Designing a nanobody against Streptococcus Cas2

The target is the CRISPR-associated protein Cas2 from Streptococcus: MKPYIICYDLNIPNQRYEDLYKAIESLGAYCKLQKSVWIIKTSKEPVQIYEILAKAIDKNDDIFIAELTDNYYGWSHKDNWEFLSNHIF

The starting nanobody, numbered sequentially along its chain, is: QVQLVESGGGPVEAGGSLRLSCAASGRNIKHYVFAWFRQAPGKEREFLSVLSWRDGSASIADSVKGRFTMSRDPAKITVYLQMNGLKPEDTAVYYCAATVGPLGPFYGLADLYDDWGQGTQVTVSS

Predicted complex (target, then binder):
């Protein structure tokens, strides 16, 4: 299983956001790190991840998916760091 | 929670050297940050050094830079504080502390550390 970051920039109604959230949550372990940034752990490849998420977005929306390594730094709530340490990496 | 046990304290003559050890156990510490603090009688707890377990990188407080170094032994799951050129003003209880990181620029703030050892006394005589 591999860790990924998912970033998006959406212009959709709030109800459509819930569809995207459920699609992301269906991929495996997940952490919503920022408003439009998630970290997940899944066996799926980026093209497969995109195919699932694409059902909840349209052609005007931006989405980016990239694999992560265990090399990160920042400042955030401790719960985020605990989740990354225990469930992602 | 990580259990931390310090050792290696004791009496030492001024100018001497001492190596403190802090053995960690109880959970995976791959993403942990370890720090040494000290507290002299009647004084507030003072930050001395910090080490990131993942890569062994360390920073040393200016007050002891050049005399103290921090390191680790991954096989023993232990961090060390090597103290050289000891002075009477280094007399204190020395504490090992740890928490999940990163801590950004705030690694010197004792309140951010969740796990603490019992402390080991260092007494430097003239």
């Amino acid at each position: 299983m591999k860790p990924y970051i998912i970033c998006y920039d959406l212009n959709i109604p709030n109800q459509r956001y819930e569809d995207l959230y459920k699609a992301i949550e269906s991929l495996g372990a997940y952490c919503k790190l920022q408003k439009s940034v998630w970290i997940i752990k899944t066996s799926k490849e980026p093209v497969q991840i995109y195919e699932i998420l694409a059902k909840a977005i349209d052609k005007n929306d931006d989405i980016f998916i990239a694999e992560l390594t265990d090399n990160y730094y920042g400042w955030s709530h401790k719960d985020n760091w605990e989740f990354l340490s225990n469930h992602i990496f | 929670q990580v259990q931390l046990v310090e050792s290696g304290g004791g009496p030492v003559e001024a100018g001497g050297s001492l190596r403190l050890s802090c053995a960690a156990s109880g959970r995976n510490i791959k993403h942990y940050v370890f720090a040494w603090f000290r507290q002299a009688p009647g004084k507030e707890r003072e930050f001395l050094s910090v080490l990131s377990w993942r890569d062994g990188s360390a920073s040393i407080a200016d007050s002891v830079k050049g005399r103290f170094t921090m390191s680790r032994d991954p096989a023993k799951i232990t961090v060390y504080l090597q103290m050289n050129g000891l002075k009477p003003e280094d007399t204190a209880v020395y504490y090992c502390a740890a928490t999940v990181g990163p801590l950004g620029p705030f690694y010197g703030l004792a309140d951010l550390y969740d796990d603490w050892g019992q402390g080991t006394q260092v007494t430097v005589s003239s």

Every structure and outcome here is computed rather than measured, by predicting the complex and scoring its interface.

We begin with S52R in the nanobody's CDR2, where serine makes no steady target contact. The modelled interface improves, and this becomes the running best. Arginine hydrogen-bonds to target N71, probably reaching where serine cannot. Binder R54 also gains packing on target N71, while binder L103 and G104 gain contacts with target W75 and G74, respectively.

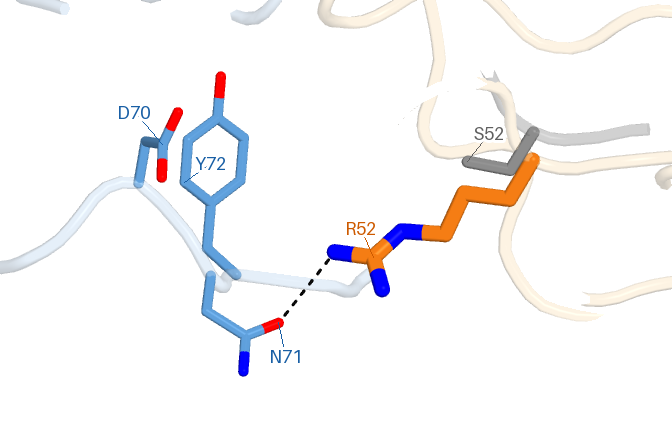
S52R beside target D70, N71 and Y72, with the old side chain gray, the new one orange and target residues blue. Dashes in these pictures mark polar contacts in a single prediction; the description keeps to bonds found in a majority of the models.

Round two, L103F/F106W, enlarges two CDR3 residues that pack on target W75. The variant underperforms in silico, with no reliable placement on the target. The larger rings may crowd the tryptophan, though either mutation could be responsible.

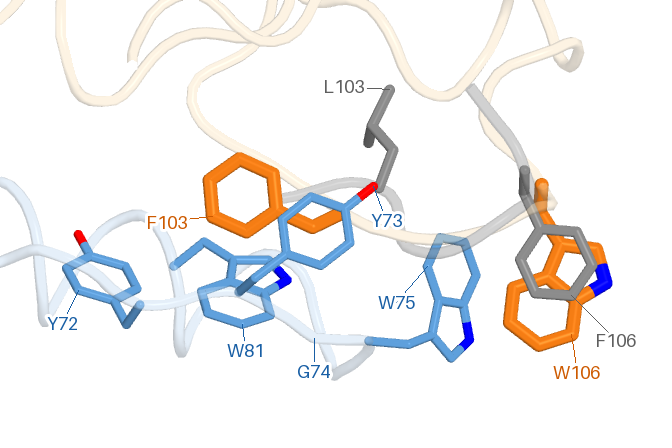
L103F/F106W with target Y72, Y73, G74, W75 and W81.

Round three is G104P/D114G in CDR3. The glycine's backbone hydrogen-bonds to target Y73 and G74, and the aspartate forms a salt bridge with target K78, near the like-charged E82. The pair is far inferior by the score, and its position is uncertain. Proline lacks a backbone NH and glycine lacks a charge, so both attachments may suffer.

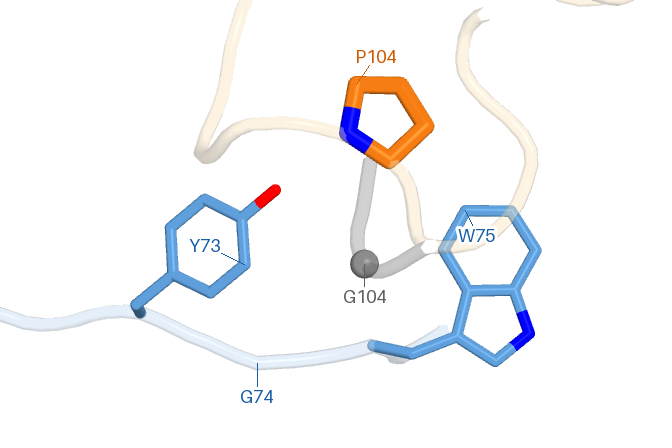
G104P, laid onto the earlier design's pose, with target Y73, G74 and W75.

Next, L103A shortens the leucine resting on target W75. The modelled interface deteriorates, and no dependable pose emerges. Alanine probably offers too little hydrophobic surface here.

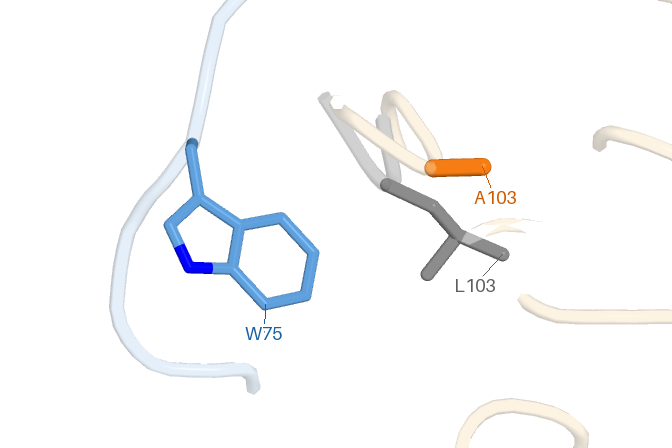
L103A beside target W75.

In round five, V100E replaces a CDR3 valine lying against K78, W81 and E82 on the target's helix. This underperforms in silico, leaving the docking unresolved. A carboxylate likely suits neither the greasy tryptophan nor the negative glutamate.

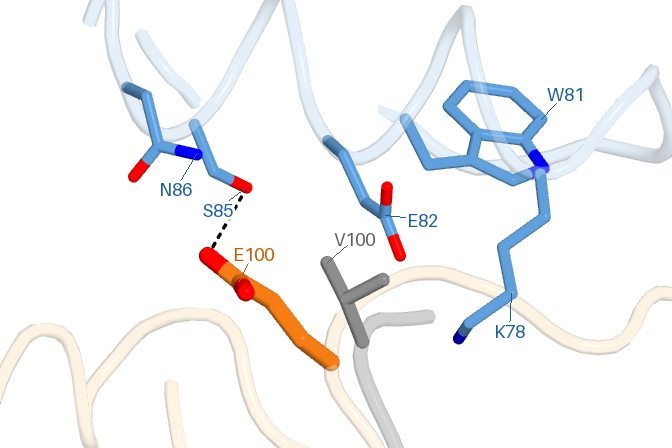
V100E with target K78, W81, E82, S85 and N86.

Round six, V33F/V100I, changes that same valine and a CDR1 valine with no stable contact. It is superior by the score, so we carry both mutations forward. F33 packs on target Y73, and I100 on target E82. Binder L103 loses its packing on target W75, and binder L112 its backbone bond to target K78. The new aromatic contact may outweigh these losses, but neither mutation is tested alone.

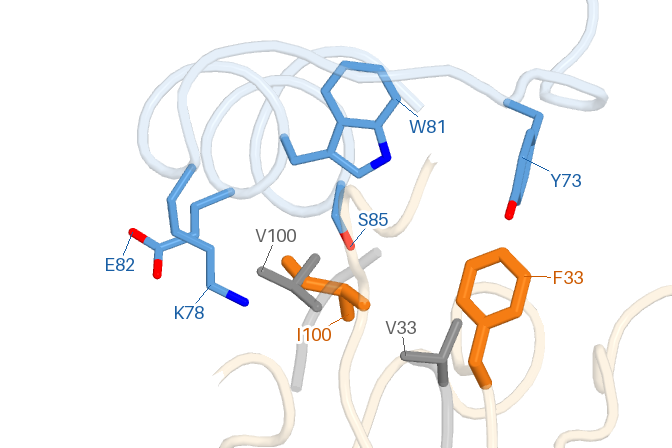
V33F/V100I with target Y73, K78, W81, E82 and S85.

Round seven, F106D, swaps the phenylalanine on target W75 for an acid. The modelled interface deteriorates. Aspartate finds no lasting partner, binder L112 leaves target W75, and binder G104 loses its bonds to target Y73 and G74. The phenyl ring seems to hold this stretch of CDR3 in place.

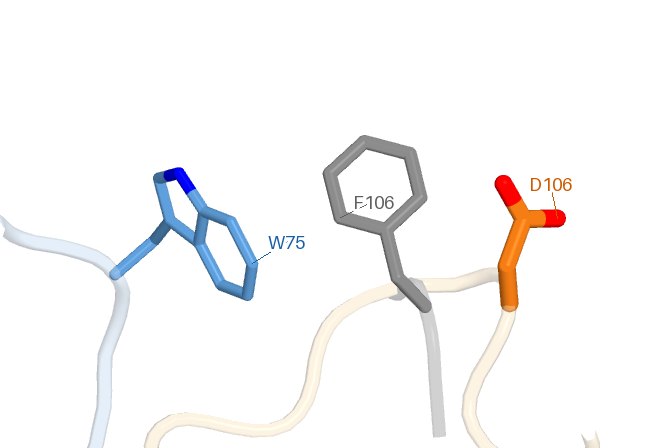
F106D beside target W75.

Then comes G101Y, at a CDR3 glycine whose backbone hydrogen-bonds to target K78. It underperforms badly in silico, without a trustworthy pose. There is probably no room for a ring so close to the helix.

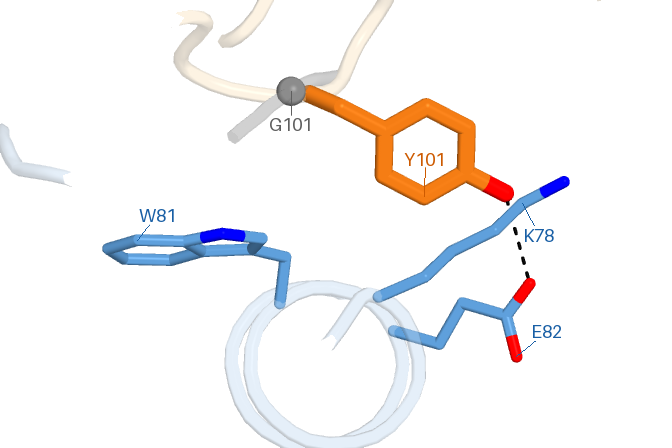
G101Y with target K78, W81 and E82.

In round nine, I100Q/G104S alters the isoleucine on target E82 and the glycine bonded to target Y73 and G74. The modelled interface deteriorates sharply, and the placement is unclear. Glutamine may be too polar, as glutamate seemed to be, or the loop may need glycine's flexibility.

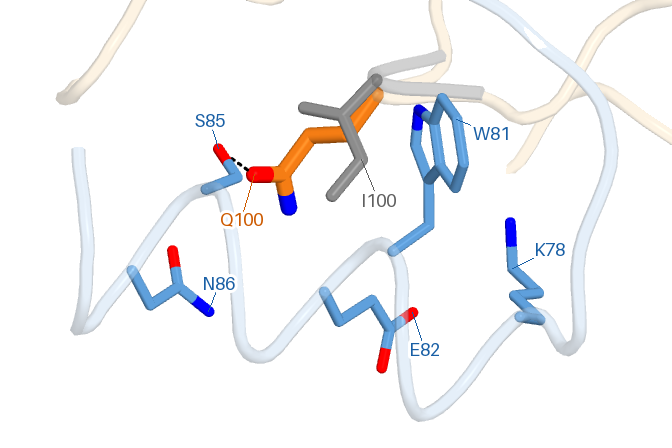
I100Q with target K78, W81, E82, S85 and N86.

Round ten is P102I/F106R. This CDR3 proline sits against target W75, K78 and W81, and the phenylalanine against W75. By the score, the variant is much inferior, and no convincing complex forms. Losing proline's rigidity or putting another charge at 106 could each explain that.

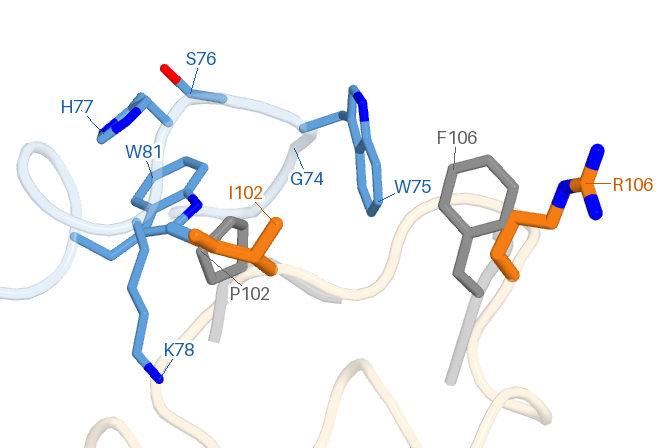
P102I/F106R with target G74, W75, S76, H77, K78 and W81.

With F33R/T99Y, we replace the ring on target Y73 and a CDR3 threonine that hydrogen-bonds to target K78. The pair underperforms heavily in silico and cannot be placed with confidence. Arginine may substitute poorly for the ring, or tyrosine may be too bulky.

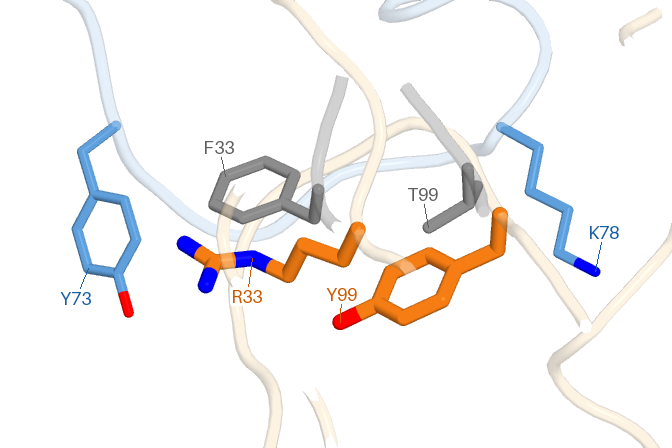
F33R/T99Y with target Y73 and K78.

Round twelve is N28Q/R54Y. The CDR1 asparagine grazes target S85 and N86, while the CDR2 arginine salt-bridges target D70 and packs on N71. The modelled interface is about as good as before, and the running best stays. Q28 brushes target S85, and Y54 packs on target D70 and N71. Binder I100 gains packing on target S85, while binder H31 loses its hydrogen bonds to target D70 and S85. Added packing may offset the lost polar contacts.

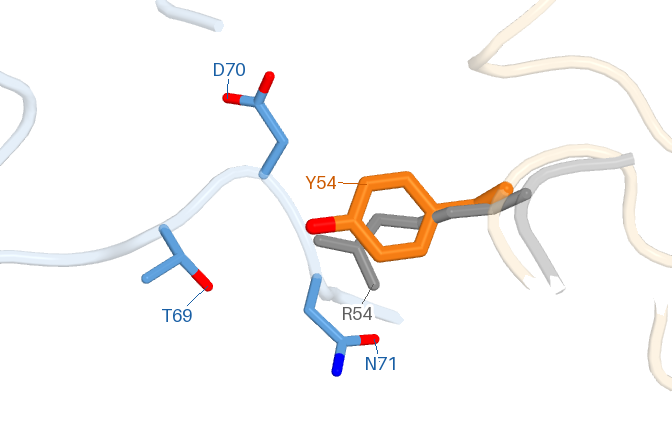
R54Y with target T69, D70 and N71.

Round thirteen, R54Y/G104P, again replaces the arginine on target D70 and N71, now with the glycine bonded to target Y73 and G74. It is far inferior by the score, with no settled pose. Since the previous variant tolerates Y54, suspicion falls on the proline.

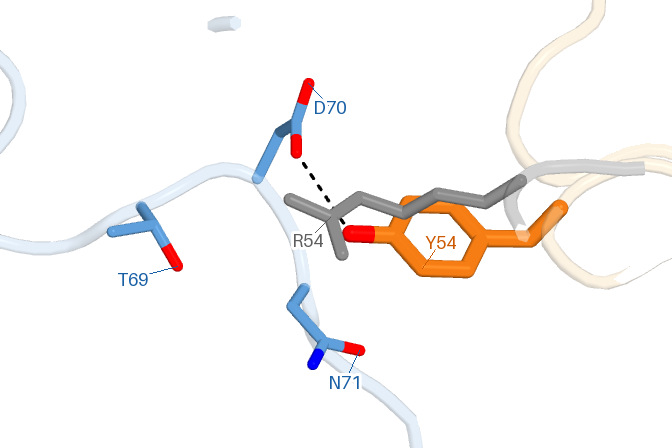
R54Y with target T69, D70 and N71.

Next is H31I/P102R. The CDR1 histidine hydrogen-bonds to target D70 and S85 and packs on S85 and F89, and the proline lies against target W75, K78 and W81. The modelled interface deteriorates greatly, leaving the geometry uncertain. Isoleucine cannot make the histidine's bonds, and arginine may repel target K78.

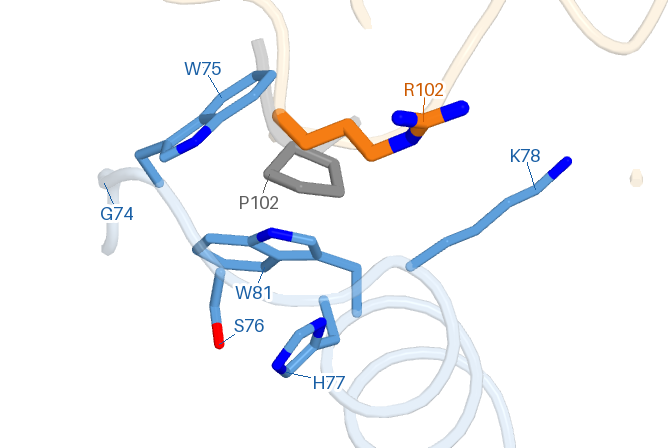
P102R with target G74, W75, S76, H77, K78 and W81.

Round fifteen, R54W/G104Q, returns to the arginine at target D70 and N71 and the glycine at target Y73 and G74. This too underperforms severely in silico, with no reliable docking. Tryptophan may be too large, but every variant lacking G104 has fared badly, which suggests the loop needs glycine.

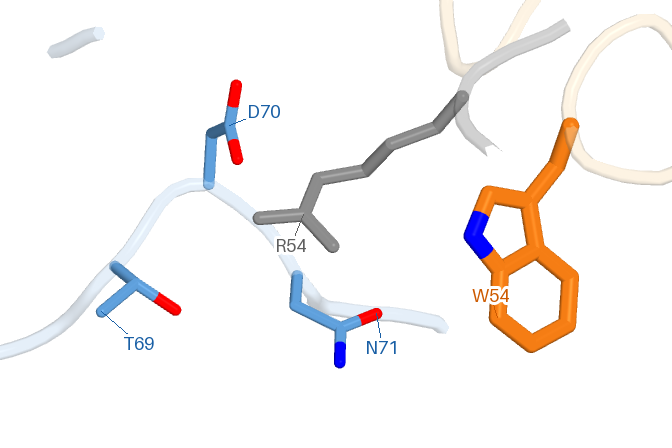
R54W with target T69, D70 and N71.

In round sixteen, R52P/G101A changes the arginine that hydrogen-bonds to target N71 and the Y72 backbone, and the glycine bonded to target K78. The result is inferior by the score. P52 has no steady contact, while A101 packs on target K78 and W81. Binder I100 and D114 gain packing, but binder R54 loses its packing on target N71, and binder T99 and G104 lose bonds to target K78 and G74. Alanine apparently fits, so giving up the arginine is a plausible cost, though not an isolated one.

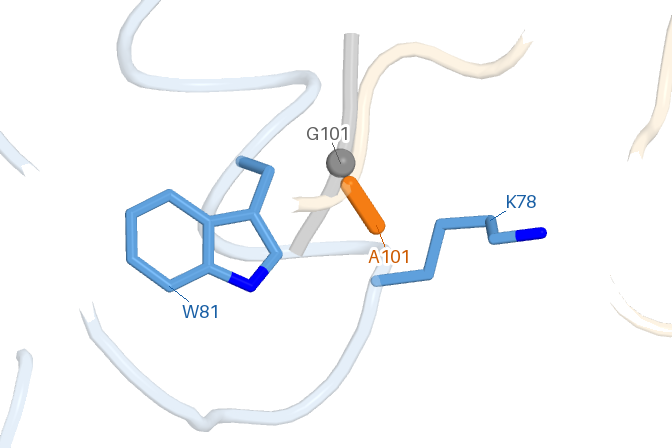
G101A with target K78 and W81.

Round seventeen, N28R/T99N, replaces the asparagine skimming target S85 and N86 and the threonine bonded to target K78. It performs about equally in silico, and we keep the running best. R28 packs on and hydrogen-bonds to both S85 and N86 of the target, and N99 preserves the lysine bond. Binder I100 shifts from target E82 to S85, and binder D114 now lies near the like-charged target E82, perhaps cancelling the gains.

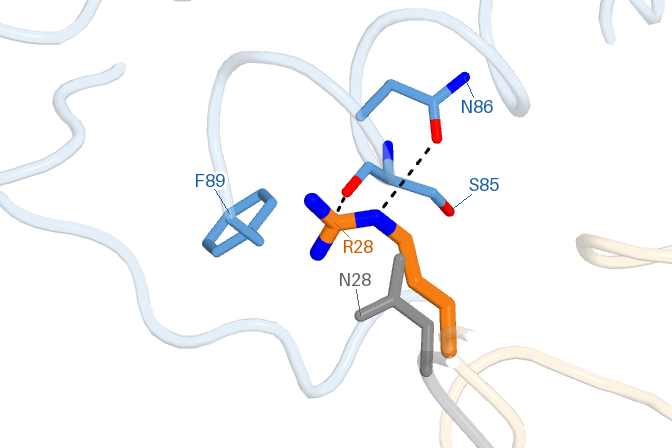
N28R with target S85, N86 and F89.

Round eighteen is N28S/L112I, changing that lightly engaged asparagine and a CDR3 leucine on target W75. The modelled interface improves, and this becomes the running best. S28 has no steady contact, while I112 keeps the packing and restores the backbone bond to target K78. Binder R27 gains a salt bridge to target E82 and binder I100 adds packing on target K78 and W81, though binder H31 leaves target F89. The loops may seat better, but the credit cannot be divided.

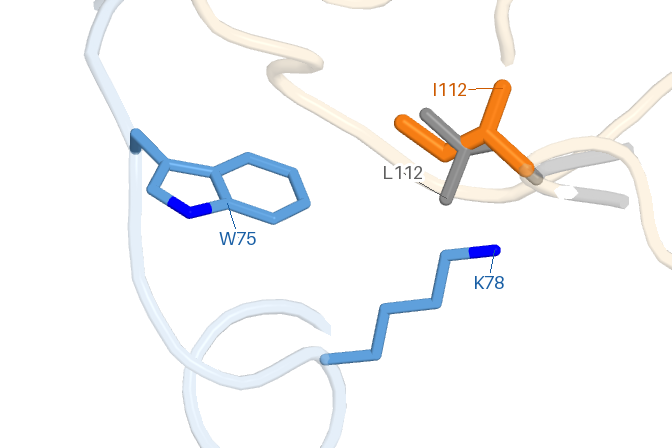
L112I with target W75 and K78.

Round nineteen is I100L/P102W. The isoleucine packs on target K78, W81 and E82, and the proline contacts target Y72, Y73, G74 and W81, with a backbone bond to W81. The variant is far inferior by the score and has no credible pose. Tryptophan may overfill the site, or leucine's different branching may fit poorly.

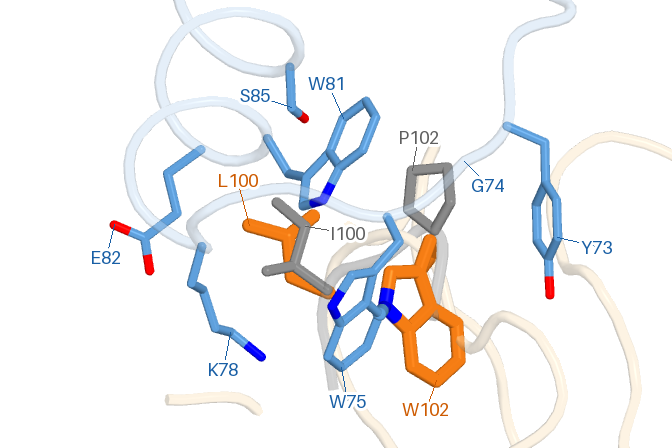
I100L/P102W with target Y73, G74, W75, K78, W81, E82 and S85.

The overall best comes from round eighteen and carries N28S/V33F/S52R/V100I/L112I. It far outperforms the start in silico, although its predicted interface is only moderately confident.

Its sequence is: QVQLVESGGGPVEAGGSLRLSCAASGRSIKHYFFAWFRQAPGKEREFLSVLRWRDGSASIADSVKGRFTMSRDPAKITVYLQMNGLKPEDTAVYYCAATIGPLGPFYGLADIYDDWGQGTQVTVSS

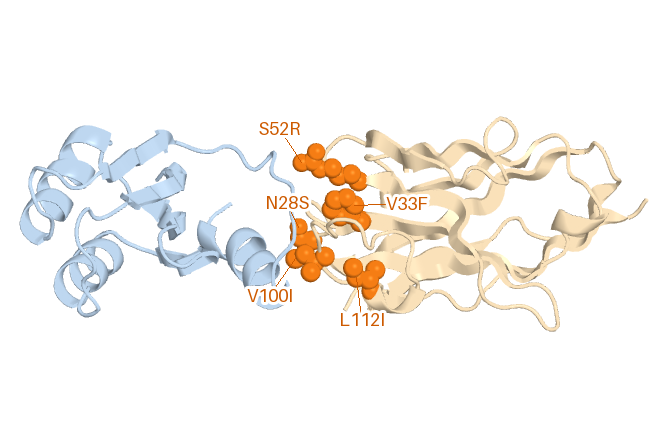
The whole final complex, with the target pale blue, the binder pale orange and side chains that differ from the start as orange spheres.

So what does Cas2 want from a binder? The predictions favor hydrophobic side chains on its aromatic patch: F33 on target Y73, F106 and I112 on target W75, and I100 and P102 against target W81. Within CDR3, they favor keeping L103, a glycine at 101 and a glycine at 104, whose backbone bonds to the target's loop. Around this patch they favor polar partners: R52 for target N71, H31 for target D70 and S85, R27 for target E82, and D114 with a small polar residue at 99 for target K78. Binder R54 pairs with target D70, though tyrosine can be tolerated there, and extra contacts from position 28 bring no evident gain.

The clearest things to avoid are an acid at binder position 100 or 106, a bulky ring at 101 and trimming L103 to alanine. Replacing P102 or G104 also looks costly in the predictions, although that evidence comes entirely from paired mutations.